The target is CFA/I fimbrial subunit B, from Enterobacterales.

Target sequence: MKSNFKVALAAAALVATFSANAAQRDITVTASIDPTVDVTKADGSALPAAVEMQYLPGKGLQAYQEQIKFWSNTENRDLNVSLVSEPSLTDAAGANAIPLSVSVNSKALTTTATPFAYSTTFPGGVTNGSSAMPLVIAQKTPGVITAAGTYSGVVSLVVTQATAPTKE

Starting binder sequence: SLPVYAMRTIPVRADPEARRRFLDGLGSPRAQRIYRDNFEALAALNAGEISEAEFRRRAREFERKLLEFIRSQ

Predicted complex (target, then binder):
């Protein structure tokens, strides 16, 4: 008997509130409160809290794919992207695991930071976000899954700005 | 200056109102605590109060707790 699989995609958003108003009294204070980086769907909406990866008998899990953008408030800064943990789905007993691959723009992510160069990521500058890029979550080794059960996992992305300006 | 970190868990944007609405919609005090602790860890990292290594340790604990919660439903 084949089981339904569930994946929870989780990422914590940094609280950043920029005052766009021209209220002179406190503009400088509110403009300094926070940062600077975000991740959205390409249309600017939030990433989903949870996704289900459909299982096709004979084939395996369907990959989850979403077009995303990175956002930054600072020109000429590379981004560094990593995962919190190596991604997998596990059954309730923890007896079986399905390793996952997570990639952005065809770069496989790991727990070590992957650089996203400013010039390729933000070719039109930062104002309208990055180029749209595919986020893909898939079985690391494609194929059928024979151990029945309900599988779940958490995937968390960490995105940071590099501390030094990108040359050029 | 300190690196800026973003980690998205659902439609929680930089907007504090959206984050509050997300928390209110969880329907479980346990789920609310799990996500709130993660938001607090991210804020502490960005304020320079904890190291990246400490943030990642807390983020792994967040993932573990969230997975346990999902399975208990």
């Amino acid at each position: 008997m084949k089981s339904n699989f569930k994946v929870a995609l989780a990422a914590a958003a940094l609280v950043a509130t920029f005052s766009a108003n021209a209220a002179q009294r406190d503009i400088t204070v509110t403009a300094s409160i926070d940062p600077t980086v975000d991740v959205t769907k390409a249309d600017g909406s939030a990433l989903p809290a949870a996704v289900e990866m459909q299982y096709l008998p004979g084939k395996g899990l369907q990959a989850y794919q979403e077009q995303i953008k990175f956002w930054s408030n600072t020109e000429n800064r590379d981004l560094n992207v990593s995962l919190v943990s190596e991604p997998s789905l596990t059954d309730a007993a923890g007896a079986n695991a399905i390793p996952l691959s997570v990639s952005v723009n065809s770069k496989a992510l790991t727990t070590t930071a992957t650089p996203f160069a400013y010039s390729t990521t933000f070719p039109g500058g930062v104002t309208n976000g990055s180029s749209a890029m595919p986020l893909v979550i898939a079985q690391k080794t494609p194929g059928v899954i024979t151990a029945a059960g309900t599988y779940s996992g958490v995937v968390s992305l960490v995105v940071t700005q590099a501390t030094a300006p990108t040359k050029e | 200056s300190l690196p800026v970190y973003a980690m998205r868990t659902i439609p929680v944007r930089a907007d504090p109102e959206a984050r509050r609405r997300f928390l209110d919609g969880l329907g479980s005090p346990r789920a609310q605590r799990i996500y709130r602790d993660n938001f607090e860890a991210l804020a502490a990292l960005n304020a320079g109060e904890i190291s990246e290594a400490e943030f990642r340790r807390r983020a792994r604990e967040f993932e573990r707790k969230l997975l346990e919660f999902i399975r208990s439903q």

All structures and binding effects described here are model predictions, and none is an experimental finding.

With L67F installed, the binder is predicted to be inferior to the starting sequence. L67, in the binder's third helix, rests against target S152. The larger phenylalanine also reaches target T90 and G153, but the pose shifts, and although new contacts form elsewhere, binder R71 loses its hydrogen bonds to target T90 and D91. The ring may be too bulky to fit without moving the binder. The start remains the parent sequence, the best design so far and the one that receives the next mutation.

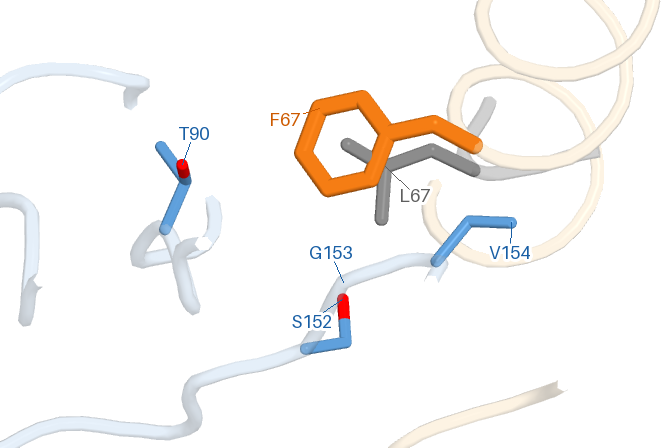
L67F, with the old side chain in gray, the new one in orange, and target T90, S152, G153 and V154 in blue. Only one of the repeated predictions is pictured each time, with dashes for its possible hydrogen bonds; only those that persist from model to model count as bonds in the text.

For E63K, the predicted effect on binding is strongly unfavorable. E63, also in the binder's third helix, lies against target V84 and V154 and hydrogen-bonds to target S85 and S156. With lysine there, the binder cannot be placed reliably. A carboxylate accepts hydrogen bonds from serine hydroxyls, whereas lysine's charged amine only donates them, which plausibly explains the loss. E63 stays.

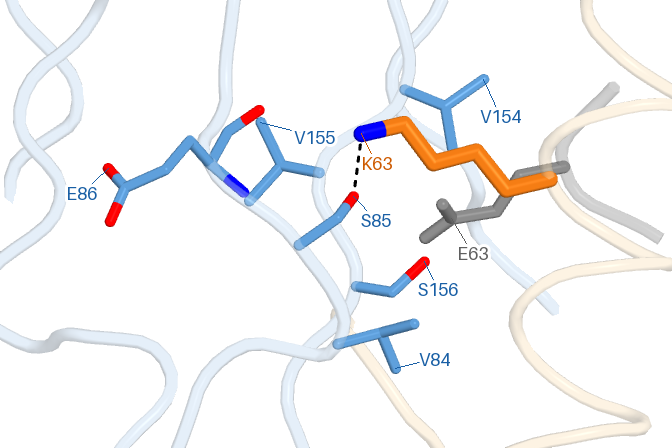
E63K among target V84, S85, V154 and S156.

The interaction between the target and the R13L variant is predicted to suffer. R13, on the binder's strand, only grazes target G44, S45 and A46, and leucine finds no lasting contact. The pose shifts, but such faint contacts do little to explain the decline. The parent sequence is unchanged.

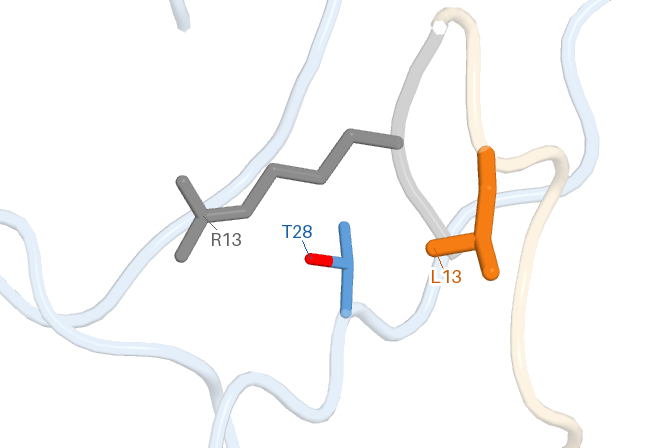
R13L with target T28, the old binder overlaid on the new pose.

With A6L in place, the design is expected to be an equivalent binder. Alanine at this strand position has no regular partner, while leucine meets target V51, and in the shifted pose binder R8 touches target A49. An added hydrophobic contact need not bring a net gain, and the mutation is not kept.

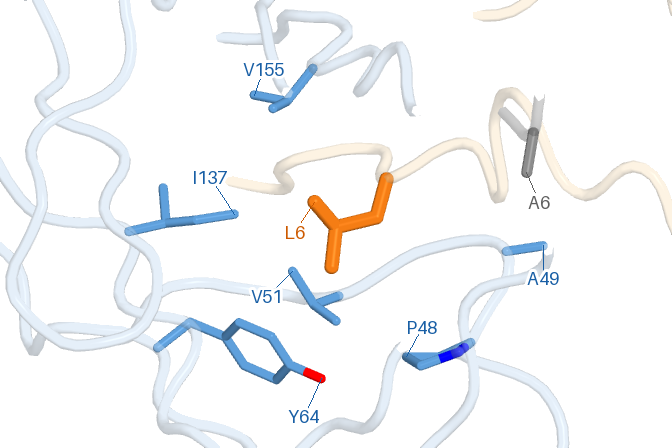
A6L with target A49, V51, I137 and V155, the old binder overlaid on the new pose.

The computed effect of I10F on binding is neutral. I10, farther along the binder's strand, touches target A49. Phenylalanine loses that contact as the pose shifts and gains no stable replacement, which suggests that the contact contributes little in this arrangement. The parent sequence keeps isoleucine.

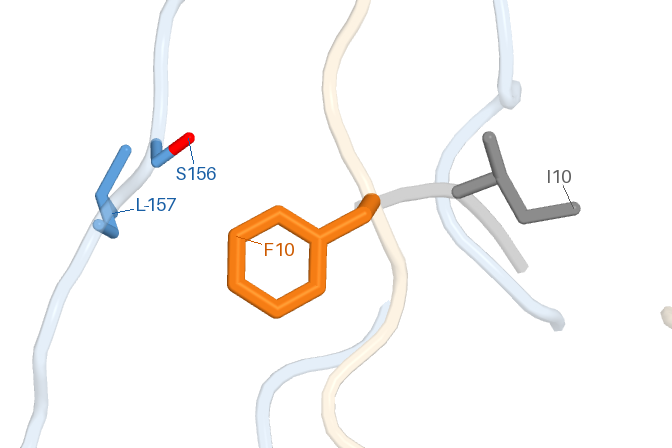
I10F with target S156 and L157, the old binder overlaid on the new pose.

Carrying L66V, the design is predicted to be a poorer binder. Both leucine and valine at this third-helix position contact target V154, though the pose shifts and binder R8 comes against target A49. Valine is shorter and its beta branch suits a helix less well, so it may make the same contact with a worse fit. L66 is retained.

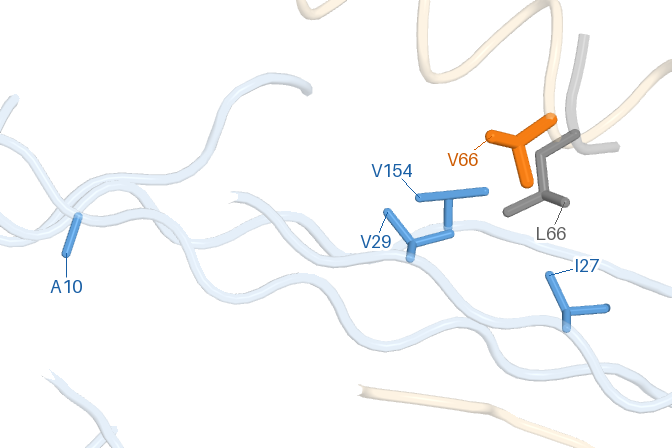
L66V with target A10, I27, V29 and V154.

With F39R installed, the binder is predicted to be far superior. Position 39 lies in the binder's second helix, and neither phenylalanine nor arginine holds a steady contact with the target, so local contacts do not explain the gain. The binder does adopt a different pose, and one possibility is that exchanging a hydrophobic ring for a charged group disfavors the earlier arrangement. The F39R design becomes the parent sequence, and its pose is now the basis for comparison.

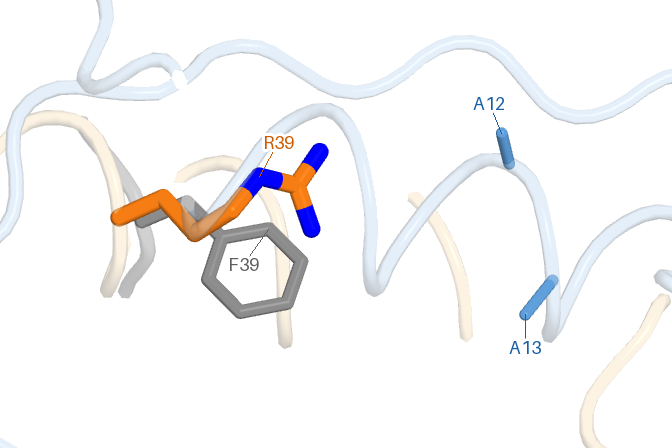
F39R with target A12 and A13.

For L66H, made on this new parent sequence, the modelled effect on binding is strongly unfavorable. Histidine still touches target V154, and binder T9 and I10 gain contacts with target V154 and L47, respectively. The likely difficulty is chemical, since a polar, flat imidazole is a poor partner for valine's methyl groups. Together with L66V, this suggests that the site needs both the reach and the hydrophobicity of leucine, which stays.

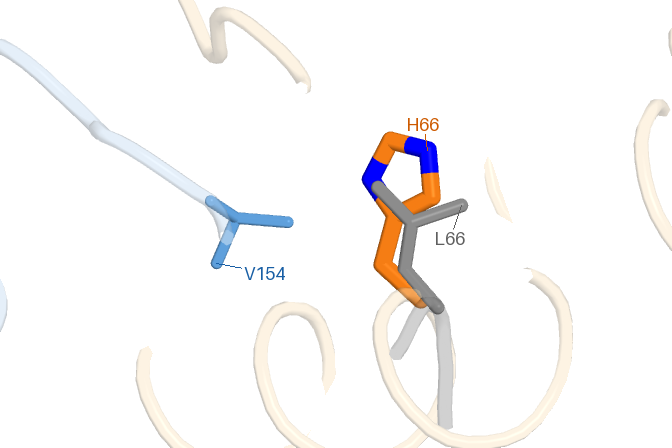
L66H beside target V154.

The interaction between the target and the Y5S variant is predicted to be essentially unaffected. Y5, in the loop before the binder's strand, lies against target V158 and T160. Serine gives up V158 but still touches T160 and hydrogen-bonds to it, while the backbone of binder V4 trades its bond to target T160 for one to the backbone of target Q161. These changes may offset each other, and the mutation is not carried forward.

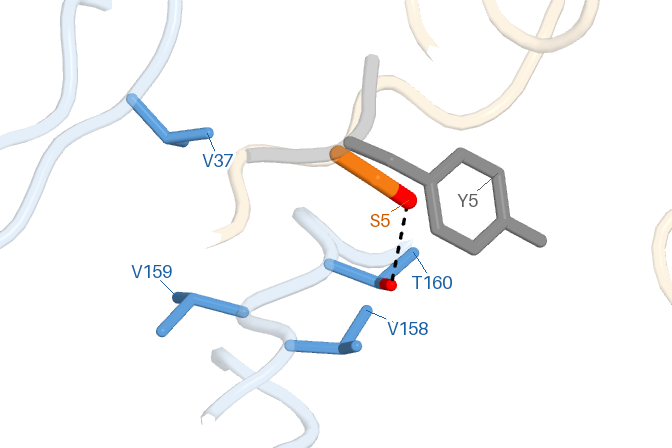
Y5S with target V37, V158, V159 and T160.

With P16R in place, the binder is expected to match the parent sequence. P16, in the binder's first helix, touches target E52. Arginine keeps that contact and adds a salt bridge to E52 and a hydrogen bond to target Q54. Such polar pairs must repay the cost of shedding water and ordering a long side chain, and here they may only break even. Proline stays.

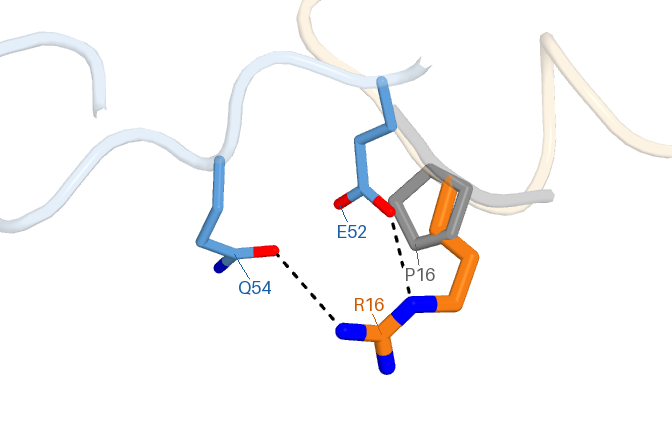
P16R with target E52 and Q54.

The predicted effect of D24V is neutral for binding. Neither aspartate nor valine at this first-helix position keeps in touch with the target, so removing the charge apparently matters little to the interface. The mutation is set aside.

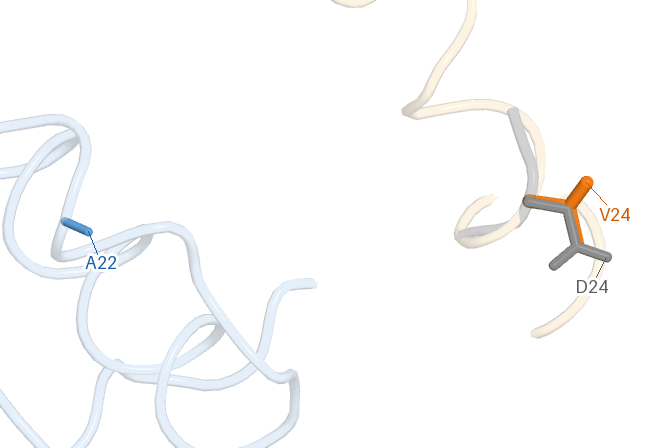
D24V with target A22.

The modelled interaction between the target and the R19M variant is about as strong as before. R19, in the binder's first helix, stretches across target A50, V51 and E52 and hydrogen-bonds to the A50 backbone. Methionine preserves the packing without the hydrogen bond, suggesting that arginine's charged tip is dispensable here. The parent sequence is unchanged.

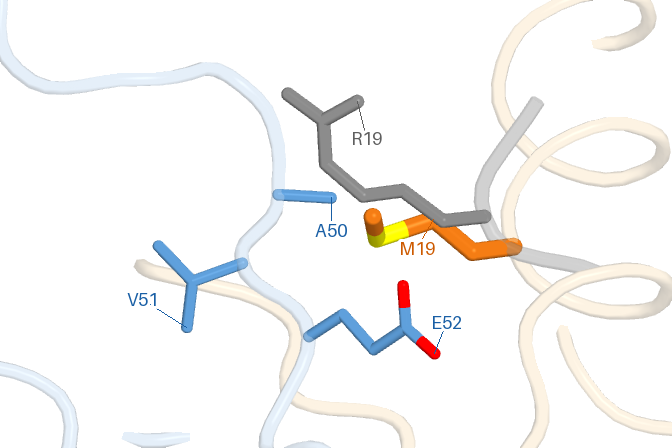
R19M alongside target A50, V51 and E52.

With R71G installed, the design is predicted to be an equivalent binder. R71, near the end of the binder's third helix, hydrogen-bonds to target T90 and the backbone of target D91. Glycine loses these bonds, while binder A14 gains a contact with target Y151 and binder L67 with target V154. Either the bonds are worth little or the new packing compensates for them. R71 is retained.

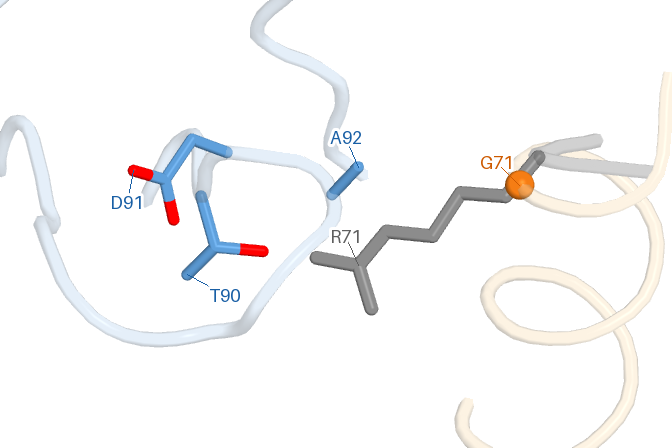
R71G with target T90, D91 and A92.

For V4N, the computed effect on binding is neutral. In the binder's N-terminal loop, valine and asparagine both touch target T36 and form a backbone hydrogen bond to target T160. A main-chain bond requires no particular side chain, which probably accounts for the tolerance. The parent sequence keeps valine.

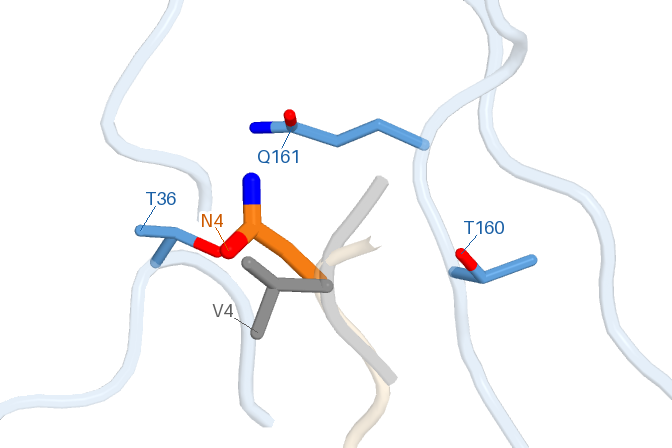
V4N with target T36, T160 and Q161.

The interaction between the target and the V4Q variant is expected to be largely unaffected. Glutamine, longer and more polar than valine, maintains the contact with target T36 and the backbone bond to target T160. As with asparagine, side-chain identity seems to count for little, and the mutation is not adopted.

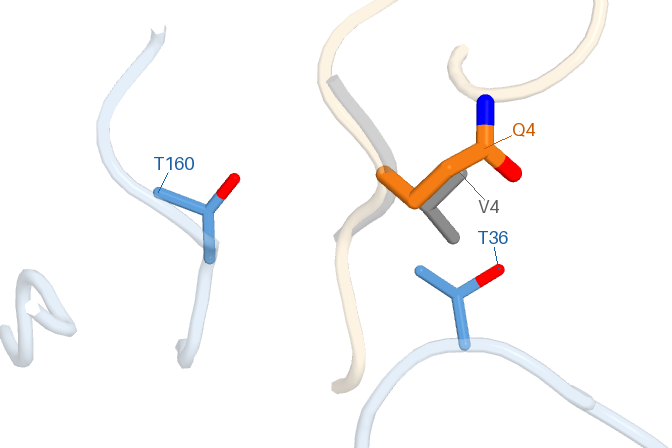
V4Q with target T36 and T160.

Carrying R19V, the binder is predicted to be on a par with the parent sequence. The short valine still meets target A50 and E52, but loses arginine's contact with target V51 and its hydrogen bond to the A50 backbone. Read alongside R19M, this suggests that modest nonpolar contact suffices at this first-helix position. Arginine stays.

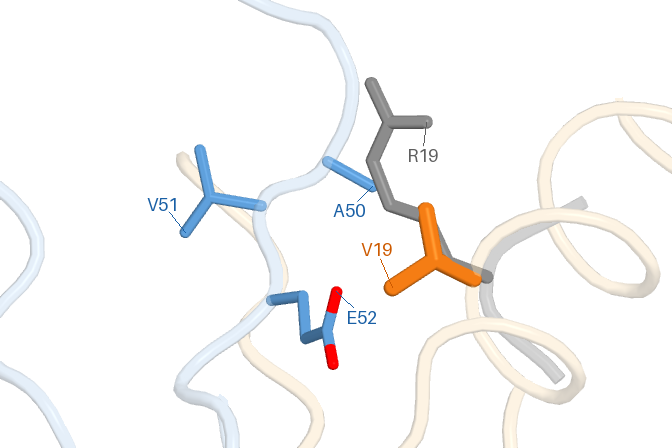
R19V alongside target A50, V51 and E52.

The predicted effect of R13F is favorable for binding. In the parent sequence, this strand residue pairs its backbone with those of target V51 and M53 and hydrogen-bonds to target S152. Phenylalanine preserves the pairing and replaces the bond to S152 with packing against target A50 and S152. Binder A14 and D15 also gain contacts with target Y151 and T150, respectively, while binder T9 loses its packing against target S156. The ring plausibly helps seat this end of the strand. R13L was made in the earlier pose, where position 13 hardly reached the target, so the two results do not directly compare leucine with phenylalanine. R13F is carried forward.

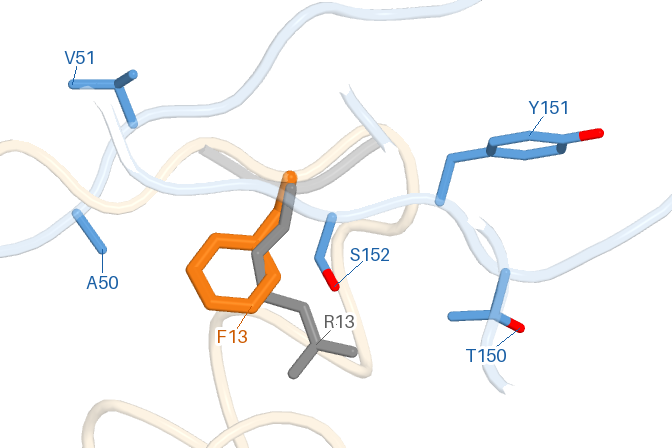
R13F among target A50, V51, T150, Y151 and S152.

The best design overall is R13F+F39R, which is predicted to bind far better than the start and has a confidently modelled interface.

Final binder sequence: SLPVYAMRTIPVFADPEARRRFLDGLGSPRAQRIYRDNREALAALNAGEISEAEFRRRAREFERKLLEFIRSQ

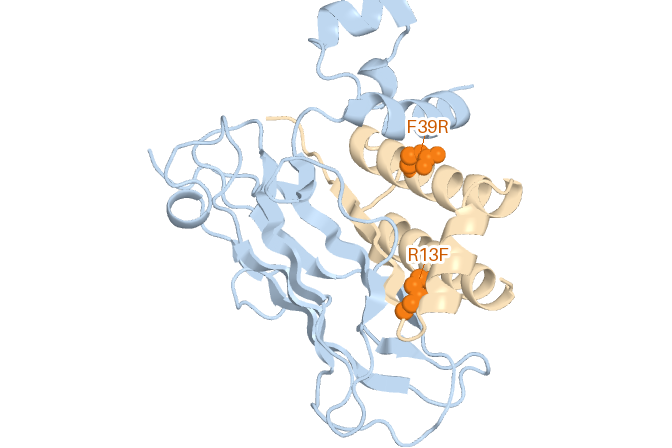
The whole final complex, with the target in pale blue, the binder in pale orange, and the side chains of R13F+F39R as orange spheres.

For this target, the predictions favor a binder that lays a strand along the target's own strands. Binder A6, R8, I10, V12 and A14 form backbone hydrogen bonds with target V159, L157, V155, G153 and Y151, respectively, while binder P11 and F13 pair with the target's V51 to M53 segment. Hydrophobic side chains accompany this pairing, with binder I10 against target V51 and binder V12 against target V51, M53 and L89, and binder R8 adds a salt bridge to target D38. Most of these roles are read from the modelled structure. The tested preference in this pose is for phenylalanine over arginine at binder position 13.

The binder's third helix supplies the other main contact surface. There the predictions favor glutamate at 63 to engage target S85 and S156, and leucine at 66 to cover target V154. Away from the contacts, they strongly favor arginine over phenylalanine at binder position 39. The mutations to avoid are E63K and L66H above all, followed by L66V, L67F and R13L, though of these only L66H was tried alongside F39R. Binder positions 4, 5, 16, 19, 24 and 71 tolerate the substitutions tried, and adding or removing polar contacts at these peripheral sites leaves predicted binding about the same.